The target is the DnaD N-terminal domain-containing protein from Mesoplasma.

Target sequence: MLIELLAKGLISKHKLLLENYKKISMNENQVMIVLLTMQFSDENKKMITPLKLSKFMNISIDTIEVELQDLVDKRLVKIKPKEIDFSQLFLKIVLLIENESLKKGETYFIQTIEKEIGWKFTIPQIEEIKDLLQNSISRQQVLDILYKHQISDYDTFLKLIGKYSNKIEKSLKFNWLEN

Starting minibinder sequence: VDALEAAVDAALDRGNYPGAQYLYRYLRRYLEAADDADDDDDDDDDYTNQVAYLYFRIMFFIRRRRRR

Here is the predicted structure of the unmutated complex.
Amino acid sequence: MLIELLAKGLISKHKLLLENYKKISMNENQVMIVLLTMQFSDENKKMITPLKLSKFMNISIDTIEVELQDLVDKRLVKIKPKEIDFSQLFLKIVLLIENESLKKGETYFIQTIEKEIGWKFTIPQIEEIKDLLQNSISRQQVLDILYKHQISDYDTFLKLIGKYSNKIEKSLKFNWLEN
Amino acid sequence: VDALEAAVDAALDRGNYPGAQYLYRYLRRYLEAADDADDDDDDDDDYTNQVAYLYFRIMFFIRRRRRR
């Protein structure tokens, strides 16, 4: 979804980078290197070097080389014979944002469960539910459980989850059953 | 360009650090001169891009050795 919007030019690469660079272990010098390189690459076909970048930055050519080496070592930037390729950088940012959105939606869904059952899960219980939602049960199945049952404690909730998961695979066994 | 590429390849393949340092300084001076000229000859852009790529290859080799 977000990848498609980026490819269509509907999302600002500048905005994505500026809002997310700390999450992918970039520093401010590296952000400026990427932004300047993208701007100069749009304006001509000449490959951008640290020598040109140093004319627009308050750091030495040597420092720019070190920062650029770090970006290459982190696989955020790839130097090709005719271009500097930033596609991996933006792919990593997009995947990070999409994962954060999924985690936010997951947290909100768990809070919705707590509202329906009338009591709160502990932190370890929340983490277990997140794992179950990724691996064993869908959100719709959980909603079906909540609709059909009055759930007064966590052990009952887990037993019901196990029952709904096992309808698809009768031989599947879970450690939380009976123990 | 071919002779320069061969020299870079040889230095990198043999791990010739003094040779790589010489090539690094040469390539930086060349690119600095090309950048200052601000020339609009499109045919030379491909040559300059090839030199820039050789510069990056040598620069990464030198910087990796310094970090070891």
């Amino acid at each position: 979804m977000l990848i498609e919007l980026l490819a269509k030019g509907l999302i600002s690469k500048h905005k994505l980078l500026l809002e997310n660079y700390k999450k992918i272990s970039m520093n401010e010098n590296q952000v400026m290197i990427v932004l300047l390189t993208m701007q100069f690459s749009d304006e001509n076909k000449k490959m951008i070097t640290p020598l040109k970048l140093s004319k627009f930055m308050n750091i030495s050519i040597d420092t720019i080389e070190v920062e650029l080496q770090d970006l290459v070592d982190k696989r955020l930037v790839k130097i090709k014979p005719k271009e500097i390729d930033f596609s991996q950088l933006f792919l990593k940012i997009v995947l990070l944002i999409e994962n954060e959105s999924l985690k936010k939606g997951e947290t909100y869904f768990i809070q919705t469960i707590e509202k329906e059952i009338g009591w709160k899960f502990t932190i370890p219980q929340i983490e277990e539910i997140k794992d179950l939602l990724q691996n064993s049960i869908s959100r719709q199945q959980v909603l079906d459980i909540l609709y059909k049952h009055q759930i007064s404690d966590y052990d009952t909730f887990l037993k019901l989850i196990g029952k709904y998961s096992n309808k698809i695979e009768k031989s599947l066994k879970f450690n939380w059953l009976e123990n | 360009v071919d002779a320069l590429e061969a020299a870079v390849d040889a230095a990198l393949d043999r791990g010739n650090y003094p040779g790589a340092q010489y090539l690094y300084r040469y390539l930086r001076r060349y690119l600095e001169a090309a950048d200052d000229a601000d020339d609009d000859d499109d045919d030379d852009d491909d040559y300059t891009n090839q030199v820039a790529y050789l510069y990056f290859r040598i620069m990464f080799f030198i910087r990796r050795r310094r970090r070891r």

All structures and binding outcomes here are computed predictions, not measurements.

Round 1 gives the binder aspartate in place of Glu32, valine in place of Thr48 and alanine in place of Phe60. Glu32 rests against target Leu51, Phe60 covers target Gln69, Val72 and Ile79, and Thr48 makes no lasting contact. According to the prediction, binding is essentially unaffected, and the starting design stays. Both shortened side chains only graze the target, but binder Arg63 gains packing against target Asp62 and Gln69, which may compensate.

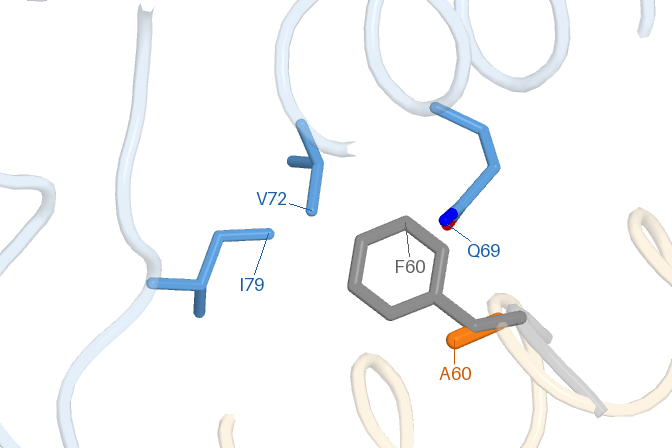
Alanine (orange) in place of Phe60 (gray), with target Gln69, Val72 and Ile79 (blue). Throughout, dashed lines are the polar contacts of just the one model drawn; the text follows the consensus of the predictions, so the two can differ.

Round 2 tries arginine in place of Tyr55, histidine in place of Phe60 and asparagine in place of Arg63. Tyr55 touches target Pro50 and hydrogen-bonds to target Glu65, while Arg63 forms salt bridges with target Asp62 and Glu65. The expected effect on affinity is strongly detrimental. No reliable bound arrangement emerges, perhaps because three interface residues change together.

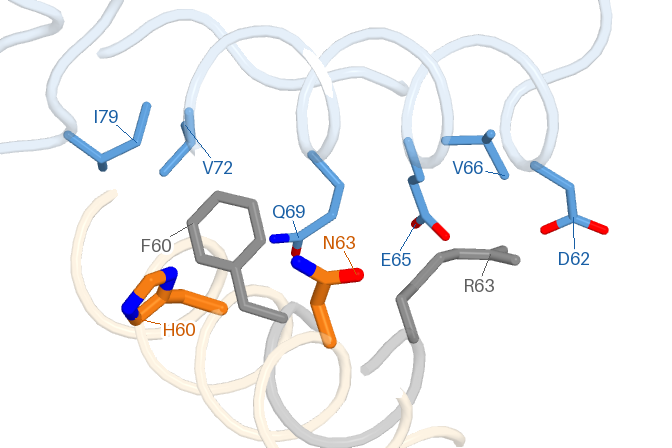
Asparagine in place of Arg63 and histidine in place of Phe60, overlaid on the earlier pose near target Asp62, Glu65 and Val72.

Round 3 brings phenylalanine in place of Tyr24, aspartate in place of Glu32 and proline in place of Asp36. The original residues meet target Glu65, Leu51 and Lys55, respectively. These changes compromise predicted affinity. Phenylalanine lacks the hydroxyl that bonded to Glu65, and proline gives up the Lys55 salt bridge and may strain its helix. New contacts with target Lys46 apparently cannot repay those losses.

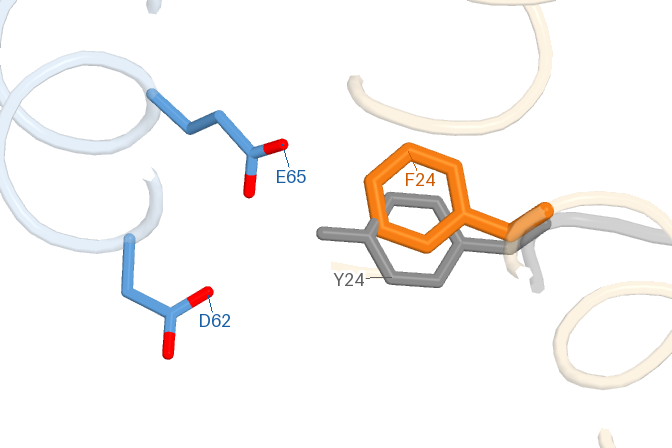
Phenylalanine in place of Tyr24, with target Asp62 and Glu65.

Round 4 puts valine in place of Gln21, glutamine in place of Glu32 and phenylalanine in place of Met59. Gln21 has no steady partner, Glu32 touches target Leu51, and Met59 lies against target Glu65. Modelling suggests poorer binding. The replacements keep those partners, and packing elsewhere is both gained and lost, so the contacts offer no clear explanation.

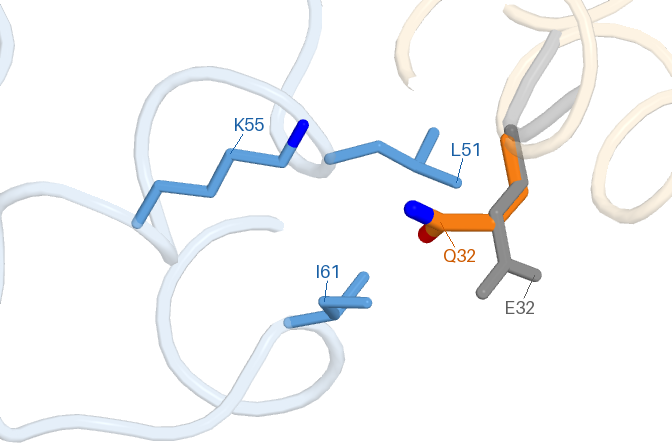
Glutamine in place of Glu32, with target Leu51, Lys55 and Ile61.

Round 5 tests tyrosine in place of Arg28, phenylalanine in place of Leu31 and valine in place of Phe56. Arg28 pairs with target Asp62 and Glu65, Leu31 brushes target Thr49 and Leu51, and Phe56 nestles among target Met47, Pro50, Leu68 and Ile79. With these changes, binding is expected to weaken sharply. The binder has no dependable placement. Valine may underfill the hydrophobic pocket, though its effect is not isolated.

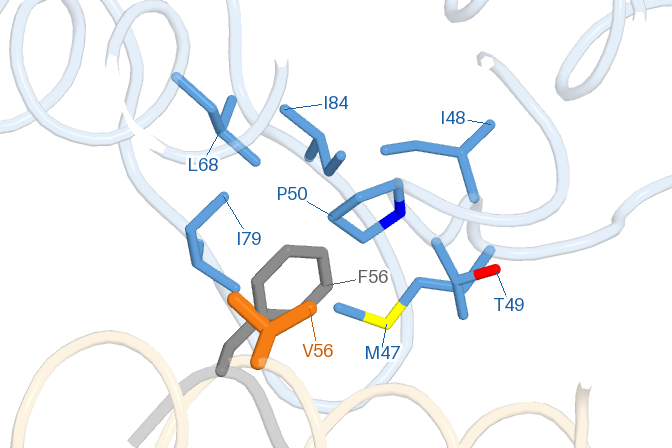
Valine in place of Phe56, with target Met47, Pro50, Leu68 and Ile79.

Round 6 introduces isoleucine in place of Leu12, valine in place of Asp45 and leucine in place of Phe60. Leu12 is outside the interface, Asp45 skims target Lys46, and Phe60 spans target Gln69, Val72 and Ile79. The predicted effect is favorable for binding, making this the best design so far. Val45 lies against target Lys45 and Lys46, Leu60 retains Gln69 and Val72, and binder Phe56 adds target Thr49. Lysine's long hydrocarbon stem may explain why valine suits this charged spot.

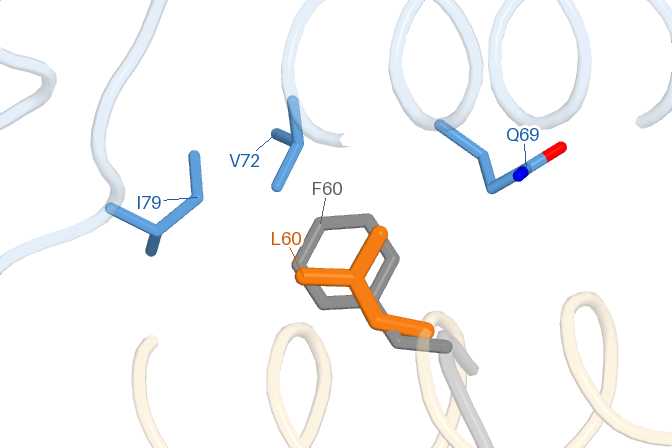
Leucine in place of Phe60, with target Gln69, Val72 and Ile79.

Round 7 tries tryptophan in place of Arg28, threonine in place of Ala52 and glutamate in place of Arg63. Both arginines pair with target Asp62 and Glu65, and Ala52 touches target Met47. According to the model, binding decreases greatly. No trustworthy complex is found. Removing two positive charges and adding a negative one beside an acidic patch is a plausible cause.

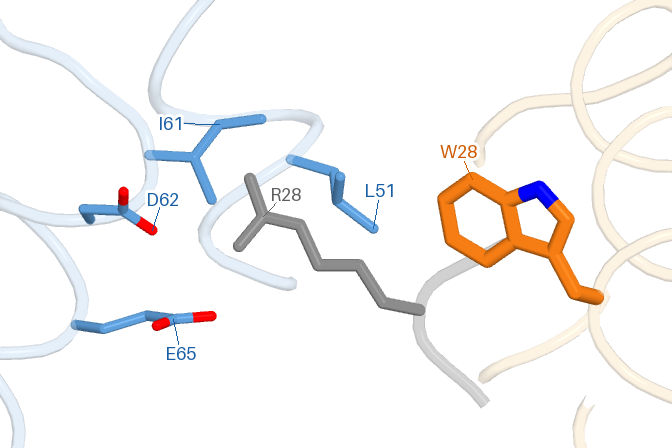
Tryptophan in place of Arg28, overlaid on the earlier pose near target Leu51, Ile61, Asp62 and Glu65.

Round 8 uses aspartate in place of Glu32, leucine in place of Ile58 and alanine in place of Leu60. Glu32 meets target Leu51, Leu60 meets target Gln69 and Val72, and Ile58 has no regular partner. The expected effect on affinity is detrimental. Asp32 still reaches Leu51, but Ala60 loses Val72 and scarcely reaches Gln69. Since alanine was tolerated in round 1, it may here be undoing an advantage particular to leucine.

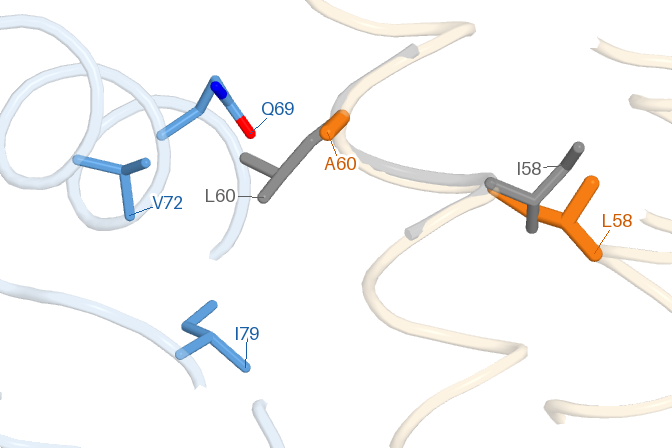
Alanine in place of Leu60 and leucine in place of Ile58, with target Gln69, Val72 and Ile79.

Round 9 puts glutamate in place of Asp2, in the first helix, and asparagine in place of Gly15, in a loop. Neither original residue engages the target. The changes leave predicted affinity about the same and are not kept. The replacements also stay clear of the interface, which probably explains the result.

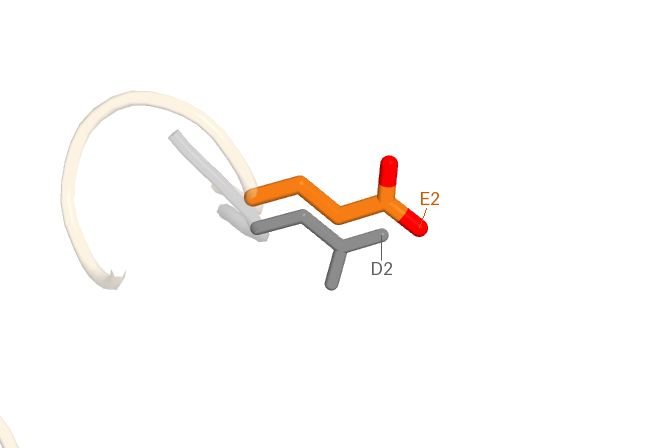
Glutamate in place of Asp2, with no target residue near enough to show.

Round 10 tests tryptophan in place of Phe56 and lysine in place of Arg67. Phe56 occupies the target's hydrophobic pocket, and Arg67 hydrogen-bonds to target Gln69. Modelling suggests poorer binding. Tryptophan keeps most pocket contacts and adds a hydrogen bond to the backbone of target Ile48, while lysine loses Gln69. Either the bulkier ring or that lost bond could be responsible.

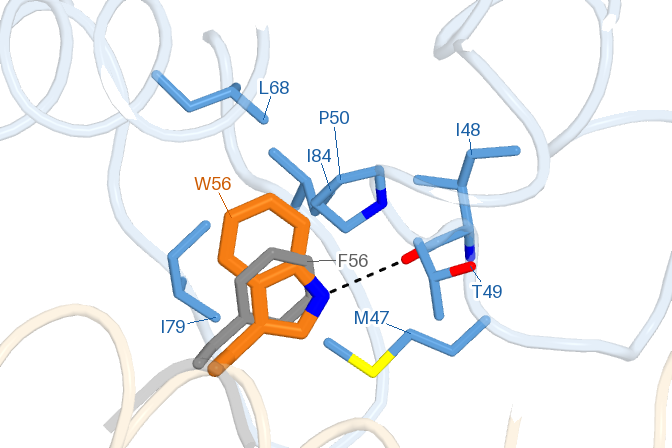
Tryptophan in place of Phe56, with target Met47, Ile48, Pro50, Leu68 and Ile79.

Round 11 brings valine in place of Glu32, asparagine in place of Asp36 and valine in place of Leu60. Glu32 touches target Leu51, Asp36 now only grazes target Lys55, and Leu60 covers target Gln69 and Val72. With these changes, binding is predicted to weaken. Val32 keeps Leu51, Asn36 has no lasting contact, and Val60 misses Val72, again suggesting that leucine's reach matters.

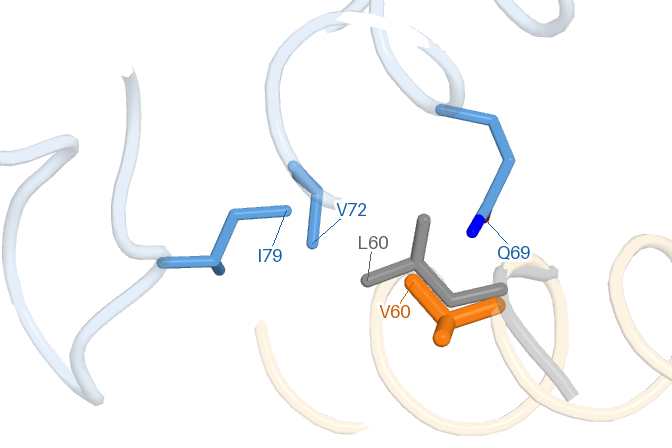
Valine in place of Leu60, with target Gln69, Val72 and Ile79.

Round 12 introduces aspartate in place of Tyr24, glutamate in place of Arg63 and histidine in place of Arg67. Tyr24 and Arg63 both engage target Glu65, and Arg67 bonds to target Gln69. The computed effect is highly unfavorable for binding. Asp24 and Glu63 bring negative charges close to Glu65, where they likely meet repulsion, and His67 loses steady contact.

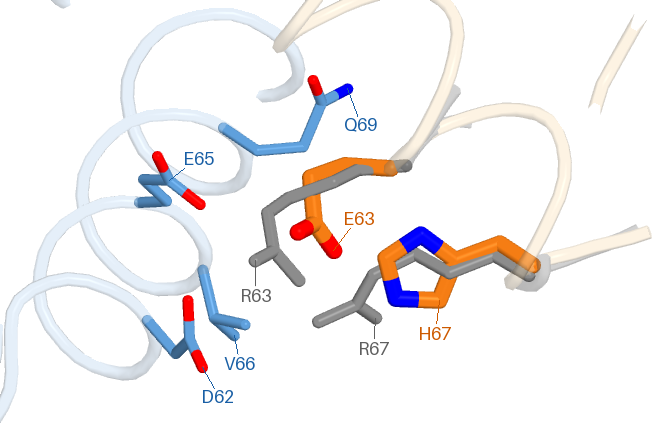
Glutamate in place of Arg63 and histidine in place of Arg67, with target Asp62, Glu65, Val66 and Gln69.

Round 13 tries valine in place of Gln21, leucine in place of Asp35 and isoleucine in place of Tyr47. Only Asp35 engages the target, through a salt bridge to Lys55. According to the model, binding increases, and all three changes carry forward. Leu35 settles against target Leu51, Lys52 and Lys55. This broader packing may be worth more than an exposed salt bridge, though the other changes could help indirectly.

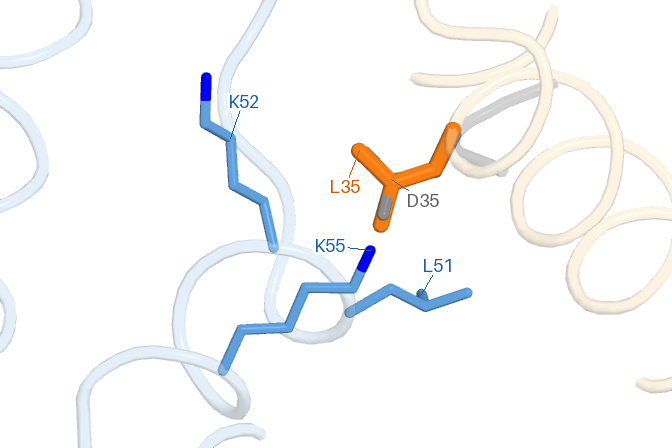
Leucine in place of Asp35, with target Leu51, Lys52 and Lys55.

Round 14 puts asparagine in place of Asp39 and valine in place of Arg63. Asp39, in a loop, makes a backbone hydrogen bond to target Lys46. Arg63 pairs with target Asp62 and Glu65 and leans on target Val66 and Gln69. The expected effect on affinity is beneficial, and both changes are kept. The backbone bond and packing survive, while binder Asp44 gains a salt bridge to Lys46 and binder Arg64 reaches Gln69. Packing seems sufficient at position 63, even without its salt bridges.

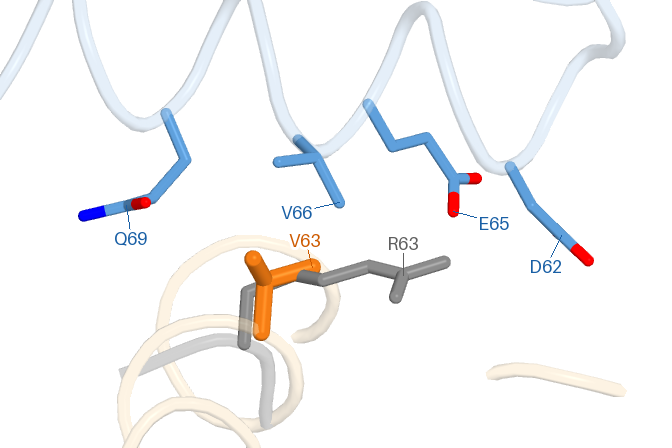
Valine in place of Arg63, with target Asp62, Glu65, Val66 and Gln69.

Round 15 tests arginine in place of Glu32, valine in place of Ala33 and arginine in place of Val63. Glu32 touches target Leu51, Val63 touches target Val66 and Gln69, and Ala33 has no steady partner. The changes spare predicted affinity without improving it, so the best design so far stands. Arg32 keeps Leu51, Arg63 recovers its salt bridges, and others form elsewhere. The cost of pulling charged groups from water may offset those pairings.

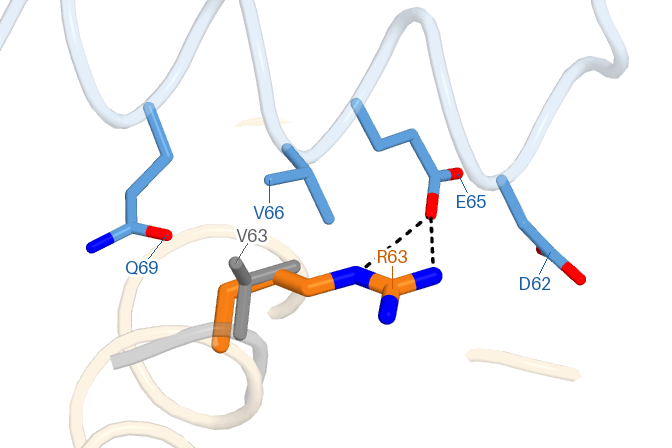
Arginine in place of Val63, with target Asp62, Glu65, Val66 and Gln69.

The best design overall combines rounds 6, 13 and 14. It has a confidently modelled interface and is predicted to bind far better than the start.

Final sequence: VDALEAAVDAAIDRGNYPGAVYLYRYLRRYLEAALDADNDDDDDVDITNQVAYLYFRIMLFIVRRRRR

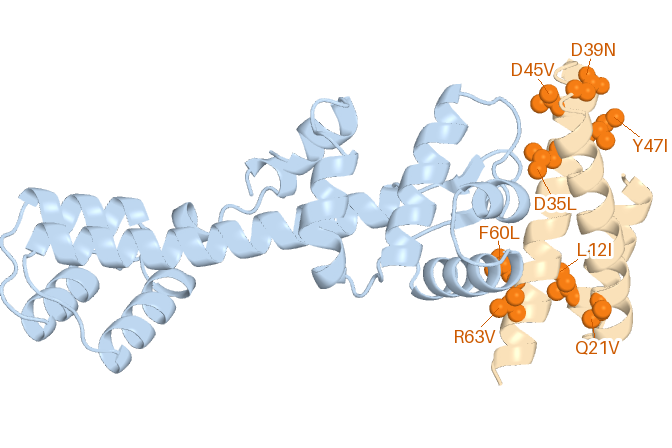
The final complex, with the target pale blue, the binder pale orange and the changed side chains as orange spheres.

The predictions favor an interface carried by the binder's second and third helices, although grouped changes leave individual contributions uncertain. At its center, Phe56 fills the pocket lined by target Met47, Pro50, Leu68, Ile79 and Ile84, flanked by binder Ala52 and Tyr53. Around it, the favored side chains are aliphatic: leucine at 60 to reach target Val72, leucine at 35 and valine at 45 along target lysines, and valine at 63, where arginine also appears acceptable.

The favored polar contacts run from Tyr24 and Tyr55 to target Glu65, Arg28 to target Asp62, Asn49 to the target backbone, Arg64 to target Asp73, and Arg67 to target Gln69 and Asp70. The predictions argue against acidic residues facing target Glu65 and, more tentatively, against shortening binder Leu60, resizing Phe56 or putting proline at 36. Extra salt bridges alone do not ensure better predicted binding.